Student: How does the starting antibody Fv sit on its target, a phage tail assembly protein?

Target: MEFKTKSGKKVVFKDVSIDEKDMLLDSTEYTYKEDGKTIDSLVMANSTITKWIRTGLDGDTSDEFLKTLSMGDRTDIFLALQEYILVGEEKASK

Starting design: VH: QVQLVQSGAELKKPGASVKLSCKASGYTFTDFFMSWVKQATGQGLEWIGEINIRKGKTYYNEKFKGRATLTADKSTSTAYMELRSLRSEDSAVYFCARSLFMYIMDIWGTGTTVTVSS VL: DIQMTQSPSSLSASVGDRVTITCKASDHDFYFLAWYQQKPGQAPRLLISGESYRPTGVPSRFSGSGTGKDYTLTISSLQPEDFATYYCQQSNGLRATFGGGTKVEIK

Predicted complex (target, then binder):
Amino acid sequence: MEFKTKSGKKVVFKDVSIDEKDMLLDSTEYTYKEDGKTIDSLVMANSTITKWIRTGLDGDTSDEFLKTLSMGDRTDIFLALQEYILVGEEKASK
Amino acid sequence: QVQLVQSGAELKKPGASVKLSCKASGYTFTDFFMSWVKQATGQGLEWIGEINIRKGKTYYNEKFKGRATLTADKSTSTAYMELRSLRSEDSAVYFCARSLFMYIMDIWGTGTTVTVSS
Amino acid sequence: DIQMTQSPSSLSASVGDRVTITCKASDHDFYFLAWYQQKPGQAPRLLISGESYRPTGVPSRFSGSGTGKDYTLTISSLQPEDFATYYCQQSNGLRATFGGGTKVEIK
């Protein structure tokens, strides 16, 4: 599936395998700051977003490509990719 | 089709407990988190907590920690929220909501009205 | 705690109007912002998440934007079914925090 960000970046979503989907779901964890109690949302989000993008995009997922994406681009790709992988071809309920 | 069907209205006295249910259908229950949200009459939305269905790990708003308990039964695709030591200010509609990563709630349940009165 | 301040708390508009609702965060240490629509007697509905992502099934007249602490939901041409209350919501990994809501009423 082709997806275009607000900034005009175009990416293609691949159909991930069951094993790839399970790996993404099993590896999603919160990261804590040094106090052991406060979640480091930026570190956790960046690592999770990168993992989903590398697994779910067809084509270039190198560090060089990812560096061309703004934070907004990465976030929007991640959310769209989550819907594609987890919801699949399911239509919106009426 | 994706649905979250919640249990019926509850009338409770102060000091009692309530356990609300949220039955999921139309999607793979263990692929998502489940959040719970409170809305008092005529008021805004307040997040209570979230459960990772796949791993069973729970996360709570500090205001509800110690009084709220989130659980899930994978075999029946049902999430639960128990709220203890009820007070009149707990009177509200309680929603379950299917969550994507980091509390983004894409599908919401029908809501359960809880009334706490003497 | 990050507080989300929505403005206005209510507004009156006509069908076809461009409507703008703002949400200001007390801090920028959060990762996701979302917008929800709620009609009377109904559950909220997700409209926008992330910078501008619109989930499948949400009409294209809804758009989100924002930088730092200041976020905007825009309805480009208000429709009769858009009269509702709108909530913003931040997520910082510890909790979700909702704004106070903006009620959009028919003029």

Tutor: Every structure and binding change here is computed, not measured. H: and L: mark the binder's heavy and light chains, target residues have no prefix, and numbering is sequential along each chain.

H:Phe101 rests against Thr28, Met44, Thr48 and Phe78, and H:Phe32 against Leu86. H:Arg54 forms salt bridges with Asp22 and Asp26, while the light chain lies along Met71 to Glu83. This design is our first baseline.

Student: With L:Phe32 to Gln and L:Asn92 to Phe, does the binder attach better?

Tutor: Yes, it is predicted to attach better. L:Gln32 keeps Thr75 but gives up Phe78 and Leu79, and L:Phe92 packs against Ser41, replacing a backbone hydrogen bond. H:Phe101 also gains Glu29 and Tyr30. Neither edit can be credited alone, and both enter the baseline.

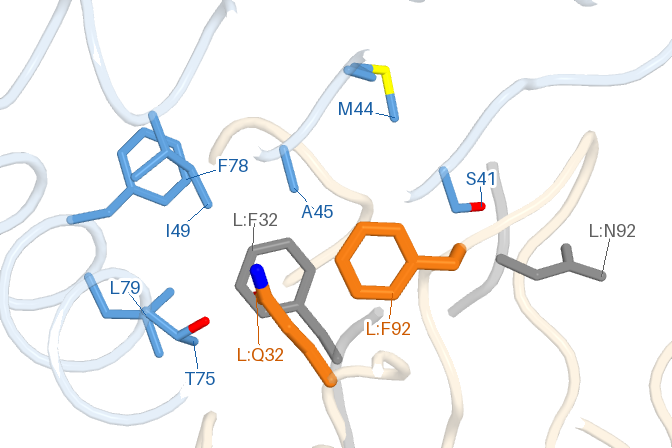
L:Phe32 to Gln and L:Asn92 to Phe near Ser41, Thr75 and Phe78, with old side chains gray, new ones orange and target residues blue. Each close-up shows one of several predicted models, with close polar atoms joined by dashes; the text goes by what most predictions agree on, which may be fewer bonds.

Student: Does L:Ser49 to Asn improve affinity?

Tutor: No, predicted affinity is steady. Either small polar side chain at this framework position only grazes Leu79. The baseline stays.

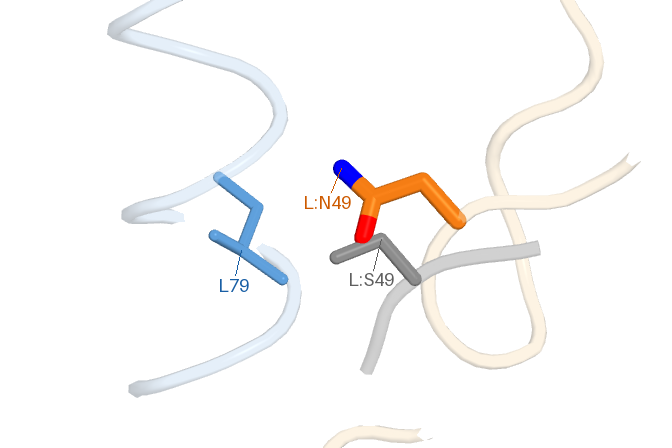
L:Ser49 to Asn beside Leu79.

Student: Are H:Tyr59 to Gln and H:Arg98 to Asn tolerated without loss of affinity?

Tutor: No, modelled affinity falls. H:Gln59 still meets Tyr30, but the salt bridge from H:Arg98 in CDR-H3 to Glu90 disappears. That is a plausible cause, though losing the aromatic ring may also matter.

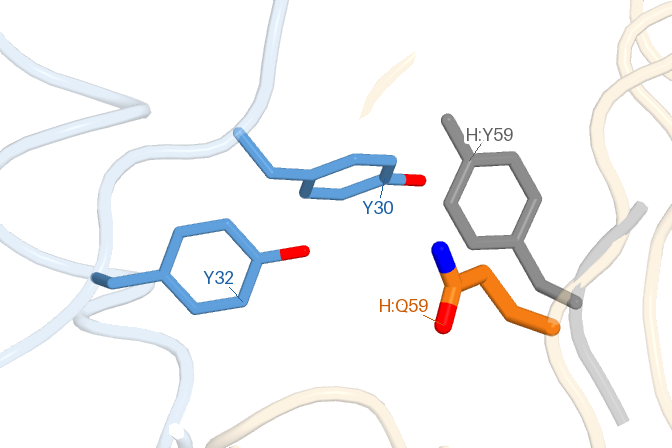
H:Tyr59 to Gln near Tyr30 and Tyr32.

Student: Is binding preserved in the mutant with H:Arg54 to Asn and H:Phe101 to Trp?

Tutor: No, predicted binding is greatly reduced. Neutral asparagine loses the salt bridges to Asp22 and Asp26, while the bulkier tryptophan keeps Phe78 but loses Met44 and Thr48. Either edit could be responsible.

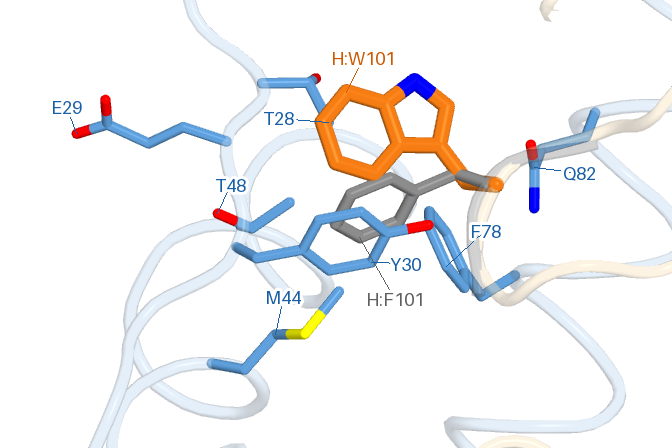
H:Phe101 to Trp among Tyr30, Met44, Thr48 and Phe78.

Student: After H:Phe32 to Glu, does the binder attach better?

Tutor: No, it is expected to attach far less well. The CDR-H1 ring lies against Leu86 and Val87, a greasy patch that probably suits a charge poorly. The mutant cannot be placed reliably, so its contacts are unknown.

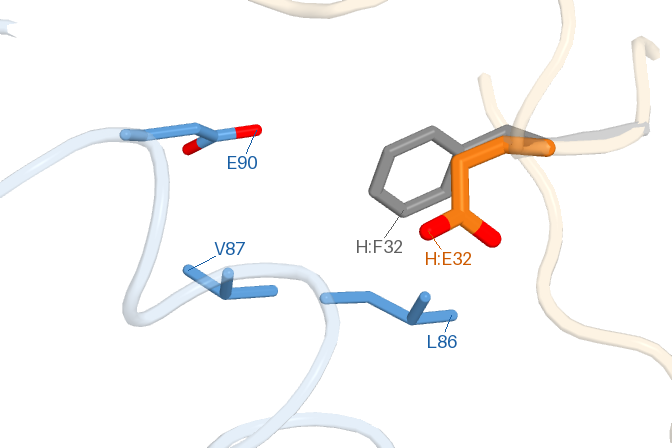
H:Phe32 to Glu, laid onto the baseline's pose near Leu86, Val87 and Glu90.

Student: Do H:Tyr59 to Trp and H:Phe101 to Val improve affinity?

Tutor: No, computed affinity drops sharply. H:Trp59 retains Tyr30. Valine touches Phe78 and Gln82 but no longer reaches Thr28, Glu29, Tyr30, Met44 or Thr48, and H:Glu50 loses its hydrogen bond to Tyr30. An underfilled pocket seems likely, although the edits are not separated.

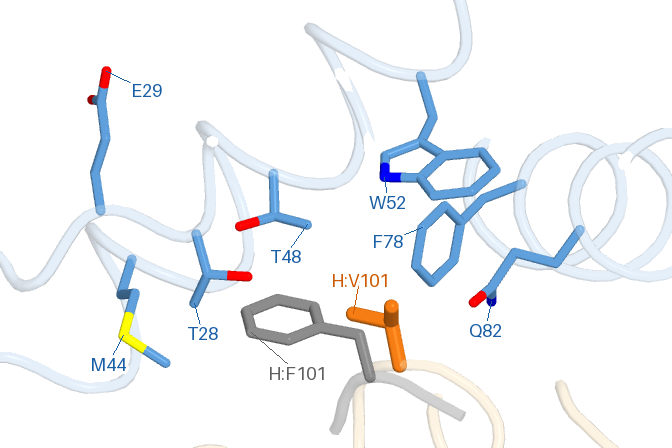
H:Phe101 to Val among Met44, Thr48, Phe78 and Gln82.

Student: Are H:Arg98 to Gly and L:Ser49 to Thr tolerated?

Tutor: No, predicted affinity declines. The light-chain edit removes only a faint touch on Leu79, whereas glycine removes the Glu90 salt bridge, the likelier cost.

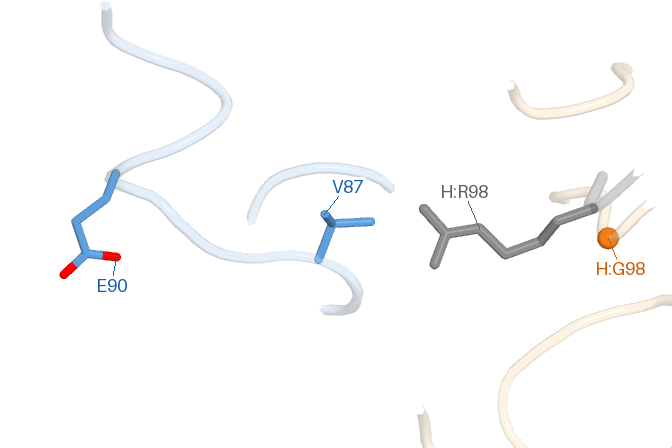
H:Arg98 to Gly near Val87 and Glu90.

Student: Is binding preserved with H:Asp31 to Met, H:Arg54 to Leu, L:Phe92 to His and L:Leu94 to Trp?

Tutor: No, modelled binding is much weaker, and the pose is too uncertain to read. In the baseline, the two heavy-chain residues pair with Lys21, Asp22 and Asp26, and the light-chain two touch Ser41, Tyr32 and Lys37. Methionine and leucine cannot form salt bridges, which may explain part of the loss.

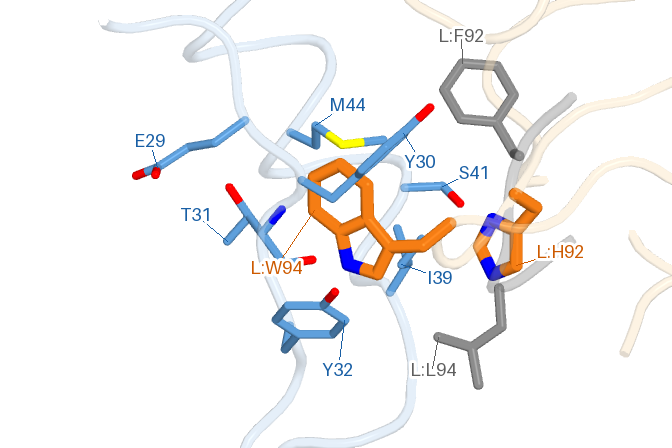
L:Leu94 to Trp and L:Phe92 to His, laid onto the baseline's pose near Tyr32, Ile39 and Ser41.

Student: Does H:Glu50 to Arg make the binder attach better?

Tutor: No, it is predicted to attach less well. This CDR-H2 glutamate hydrogen-bonds to Tyr30, whereas arginine merely leans on it. The tyrosine hydroxyl presumably prefers an acceptor here.

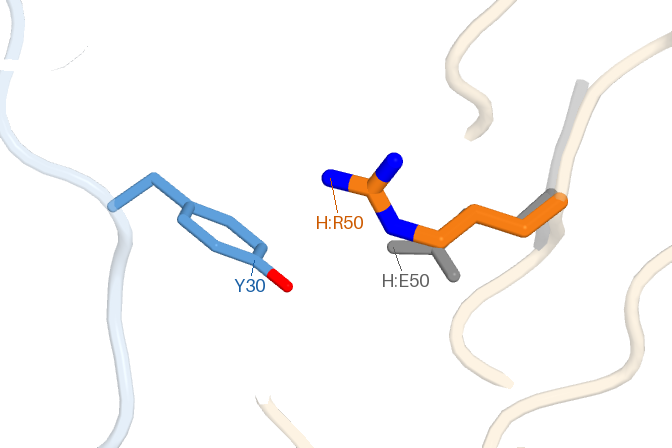
H:Glu50 to Arg beside Tyr30.

Student: Does L:Tyr53 to Val improve affinity?

Tutor: No, computed affinity holds steady. This CDR-L2 position trades packing against Glu83 for Asp76 and Ala80, apparently an even exchange. The baseline keeps tyrosine.

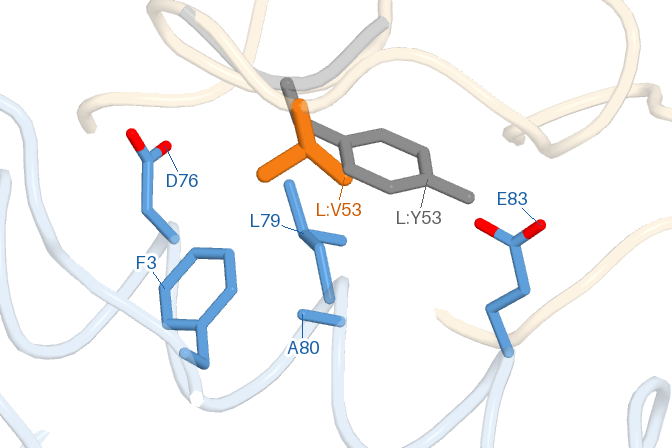
L:Tyr53 to Val near Asp76, Ala80 and Glu83.

Student: Is H:Arg54 to Ile tolerated without loss of affinity?

Tutor: No, the predicted loss is large. Arginine reaches from CDR-H2 across Leu25 to Asp22 and Asp26, while isoleucine makes no lasting contact. This mutant isolates the position and suggests that the acidic pair needs a long, positive partner.

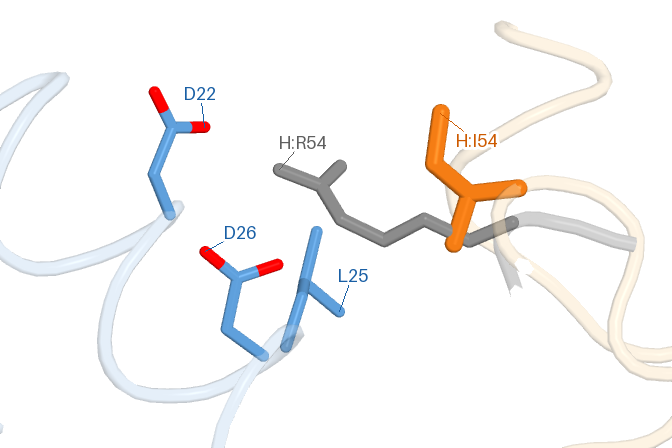
H:Arg54 to Ile near Asp22, Leu25 and Asp26.

Student: Is binding preserved with H:Arg98 to Ile and L:Thr56 to Ser?

Tutor: No, expected binding is reduced. The light-chain edit swaps a glancing contact with Lys91 for one with Lys94, and the Glu90 salt bridge goes again. Three mutants lacking H:Arg98 fare worse, which implicates it, though each carries a second edit.

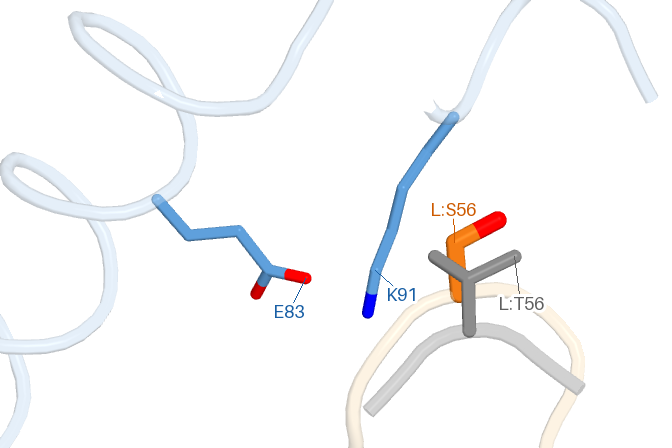
L:Thr56 to Ser near Glu83 and Lys91.

Student: After H:Asp106 to Gly, does the binder attach better?

Tutor: Yes, modelled attachment is better, and the edit joins the baseline. The aspartate only brushes Val87 and glycine has no stable contact, so local contacts don't explain it. CDR-H3 may settle differently: elsewhere, L:Gly93 gains a backbone hydrogen bond with Ile39, and H:Glu50 adds packing against Tyr30.

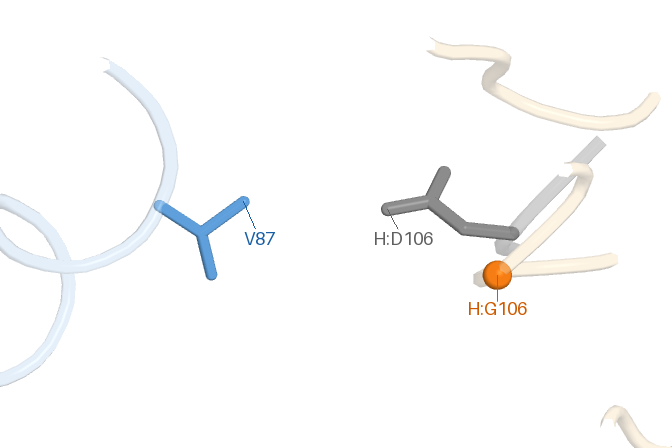
H:Asp106 to Gly beside Val87.

Student: Do H:Ser99 to Thr, H:Met102 to Pro, H:Tyr103 to Arg and L:Leu94 to Pro improve affinity?

Tutor: Yes, predicted affinity improves, and all four enter the baseline. H:Thr99, like the serine, makes no steady contact. H:Pro102 keeps Tyr30 and Met44 but loses Phe78 and a backbone hydrogen bond to Tyr30. H:Arg103 gives up Leu79 and skims Tyr30 and Ile39, while L:Pro94 sits more firmly against Lys37. The prolines might stiffen their loops usefully, but the contacts give no clear explanation or single cause.

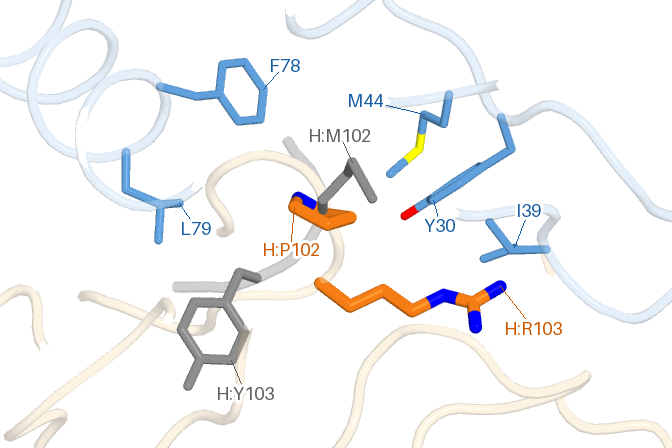
H:Met102 to Pro and H:Tyr103 to Arg near Tyr30, Met44 and Leu79.

Student: Is L:Tyr31 to Phe tolerated?

Tutor: Yes, with computed affinity about unchanged. The CDR-L1 ring exchanges Met71 for Ser41, and its hydroxyl appears dispensable. The edit is not carried forward.

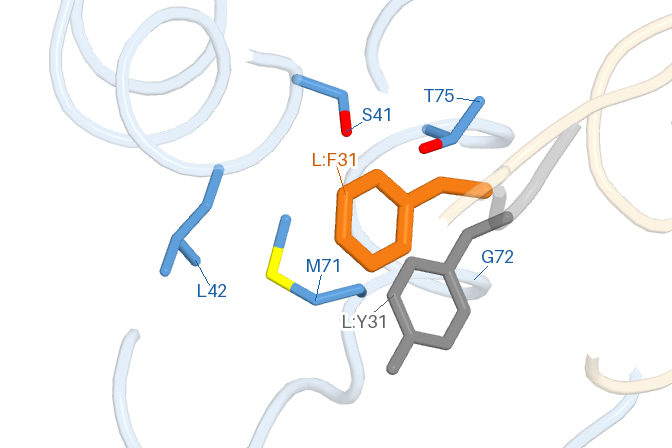
L:Tyr31 to Phe near Ser41 and Met71.

Student: Is binding preserved with H:Ile104 to Asn and L:Ser49 to Lys?

Tutor: Yes, predicted binding is essentially preserved. H:Asn104 grazes Leu79 just as isoleucine does. L:Lys49 turns marginal contacts into packing against Leu79 and a salt bridge with Glu83, yet the pair brings no net gain, perhaps because pairing charges costs them hydration. The baseline stays.

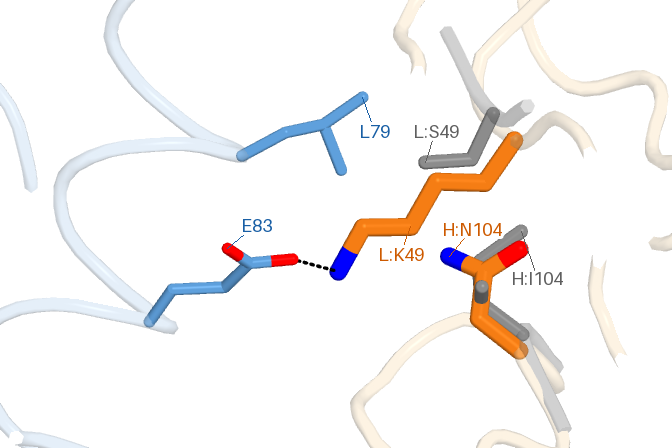
L:Ser49 to Lys and H:Ile104 to Asn near Leu79 and Glu83.

Student: Which design is best overall?

Tutor: The current baseline, predicted to bind far better than the start: VH: QVQLVQSGAELKKPGASVKLSCKASGYTFTDFFMSWVKQATGQGLEWIGEINIRKGKTYYNEKFKGRATLTADKSTSTAYMELRSLRSEDSAVYFCARTLFPRIMGIWGTGTTVTVSS VL: DIQMTQSPSSLSASVGDRVTITCKASDHDFYQLAWYQQKPGQAPRLLISGESYRPTGVPSRFSGSGTGKDYTLTISSLQPEDFATYYCQQSFGPRATFGGGTKVEIK

It carries H:Thr99, H:Pro102, H:Arg103, H:Gly106, L:Gln32, L:Phe92 and L:Pro94, and its interface is modelled with confidence.

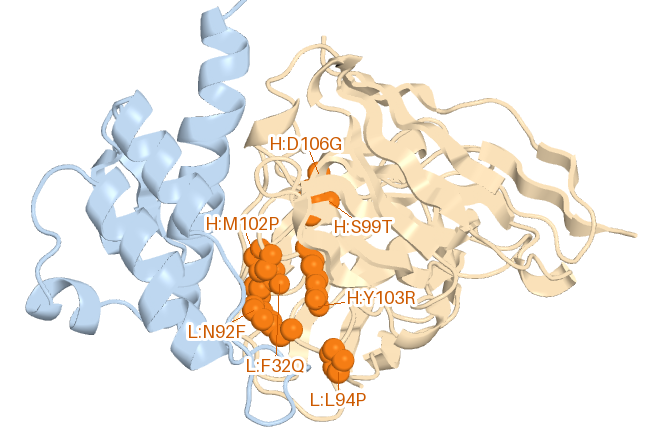
The final complex, with the target pale blue, the binder pale orange and side chains that differ from the start as orange spheres.

Student: What does this target want from a binder?

Tutor: The predictions favor matched charges around a hydrophobic centre. Single edits support positive H:Arg54 at Asp22 and Asp26, nonpolar H:Phe32 on Leu86 and Val87, and the acceptor H:Glu50 at Tyr30. Combined edits suggest keeping H:Arg98 for Glu90 and a phenylalanine-sized ring at H:101 among Met44, Thr48 and Phe78.

They also favor glycine at H:106 and, as groups, L:Gln32 with L:Phe92 and the four loop edits that include the prolines. L:31, L:49 and L:53 allow some variety. They disfavor removing the salt-bridging arginines, charging H:32, reversing the charge at H:50 and, less certainly, resizing H:101.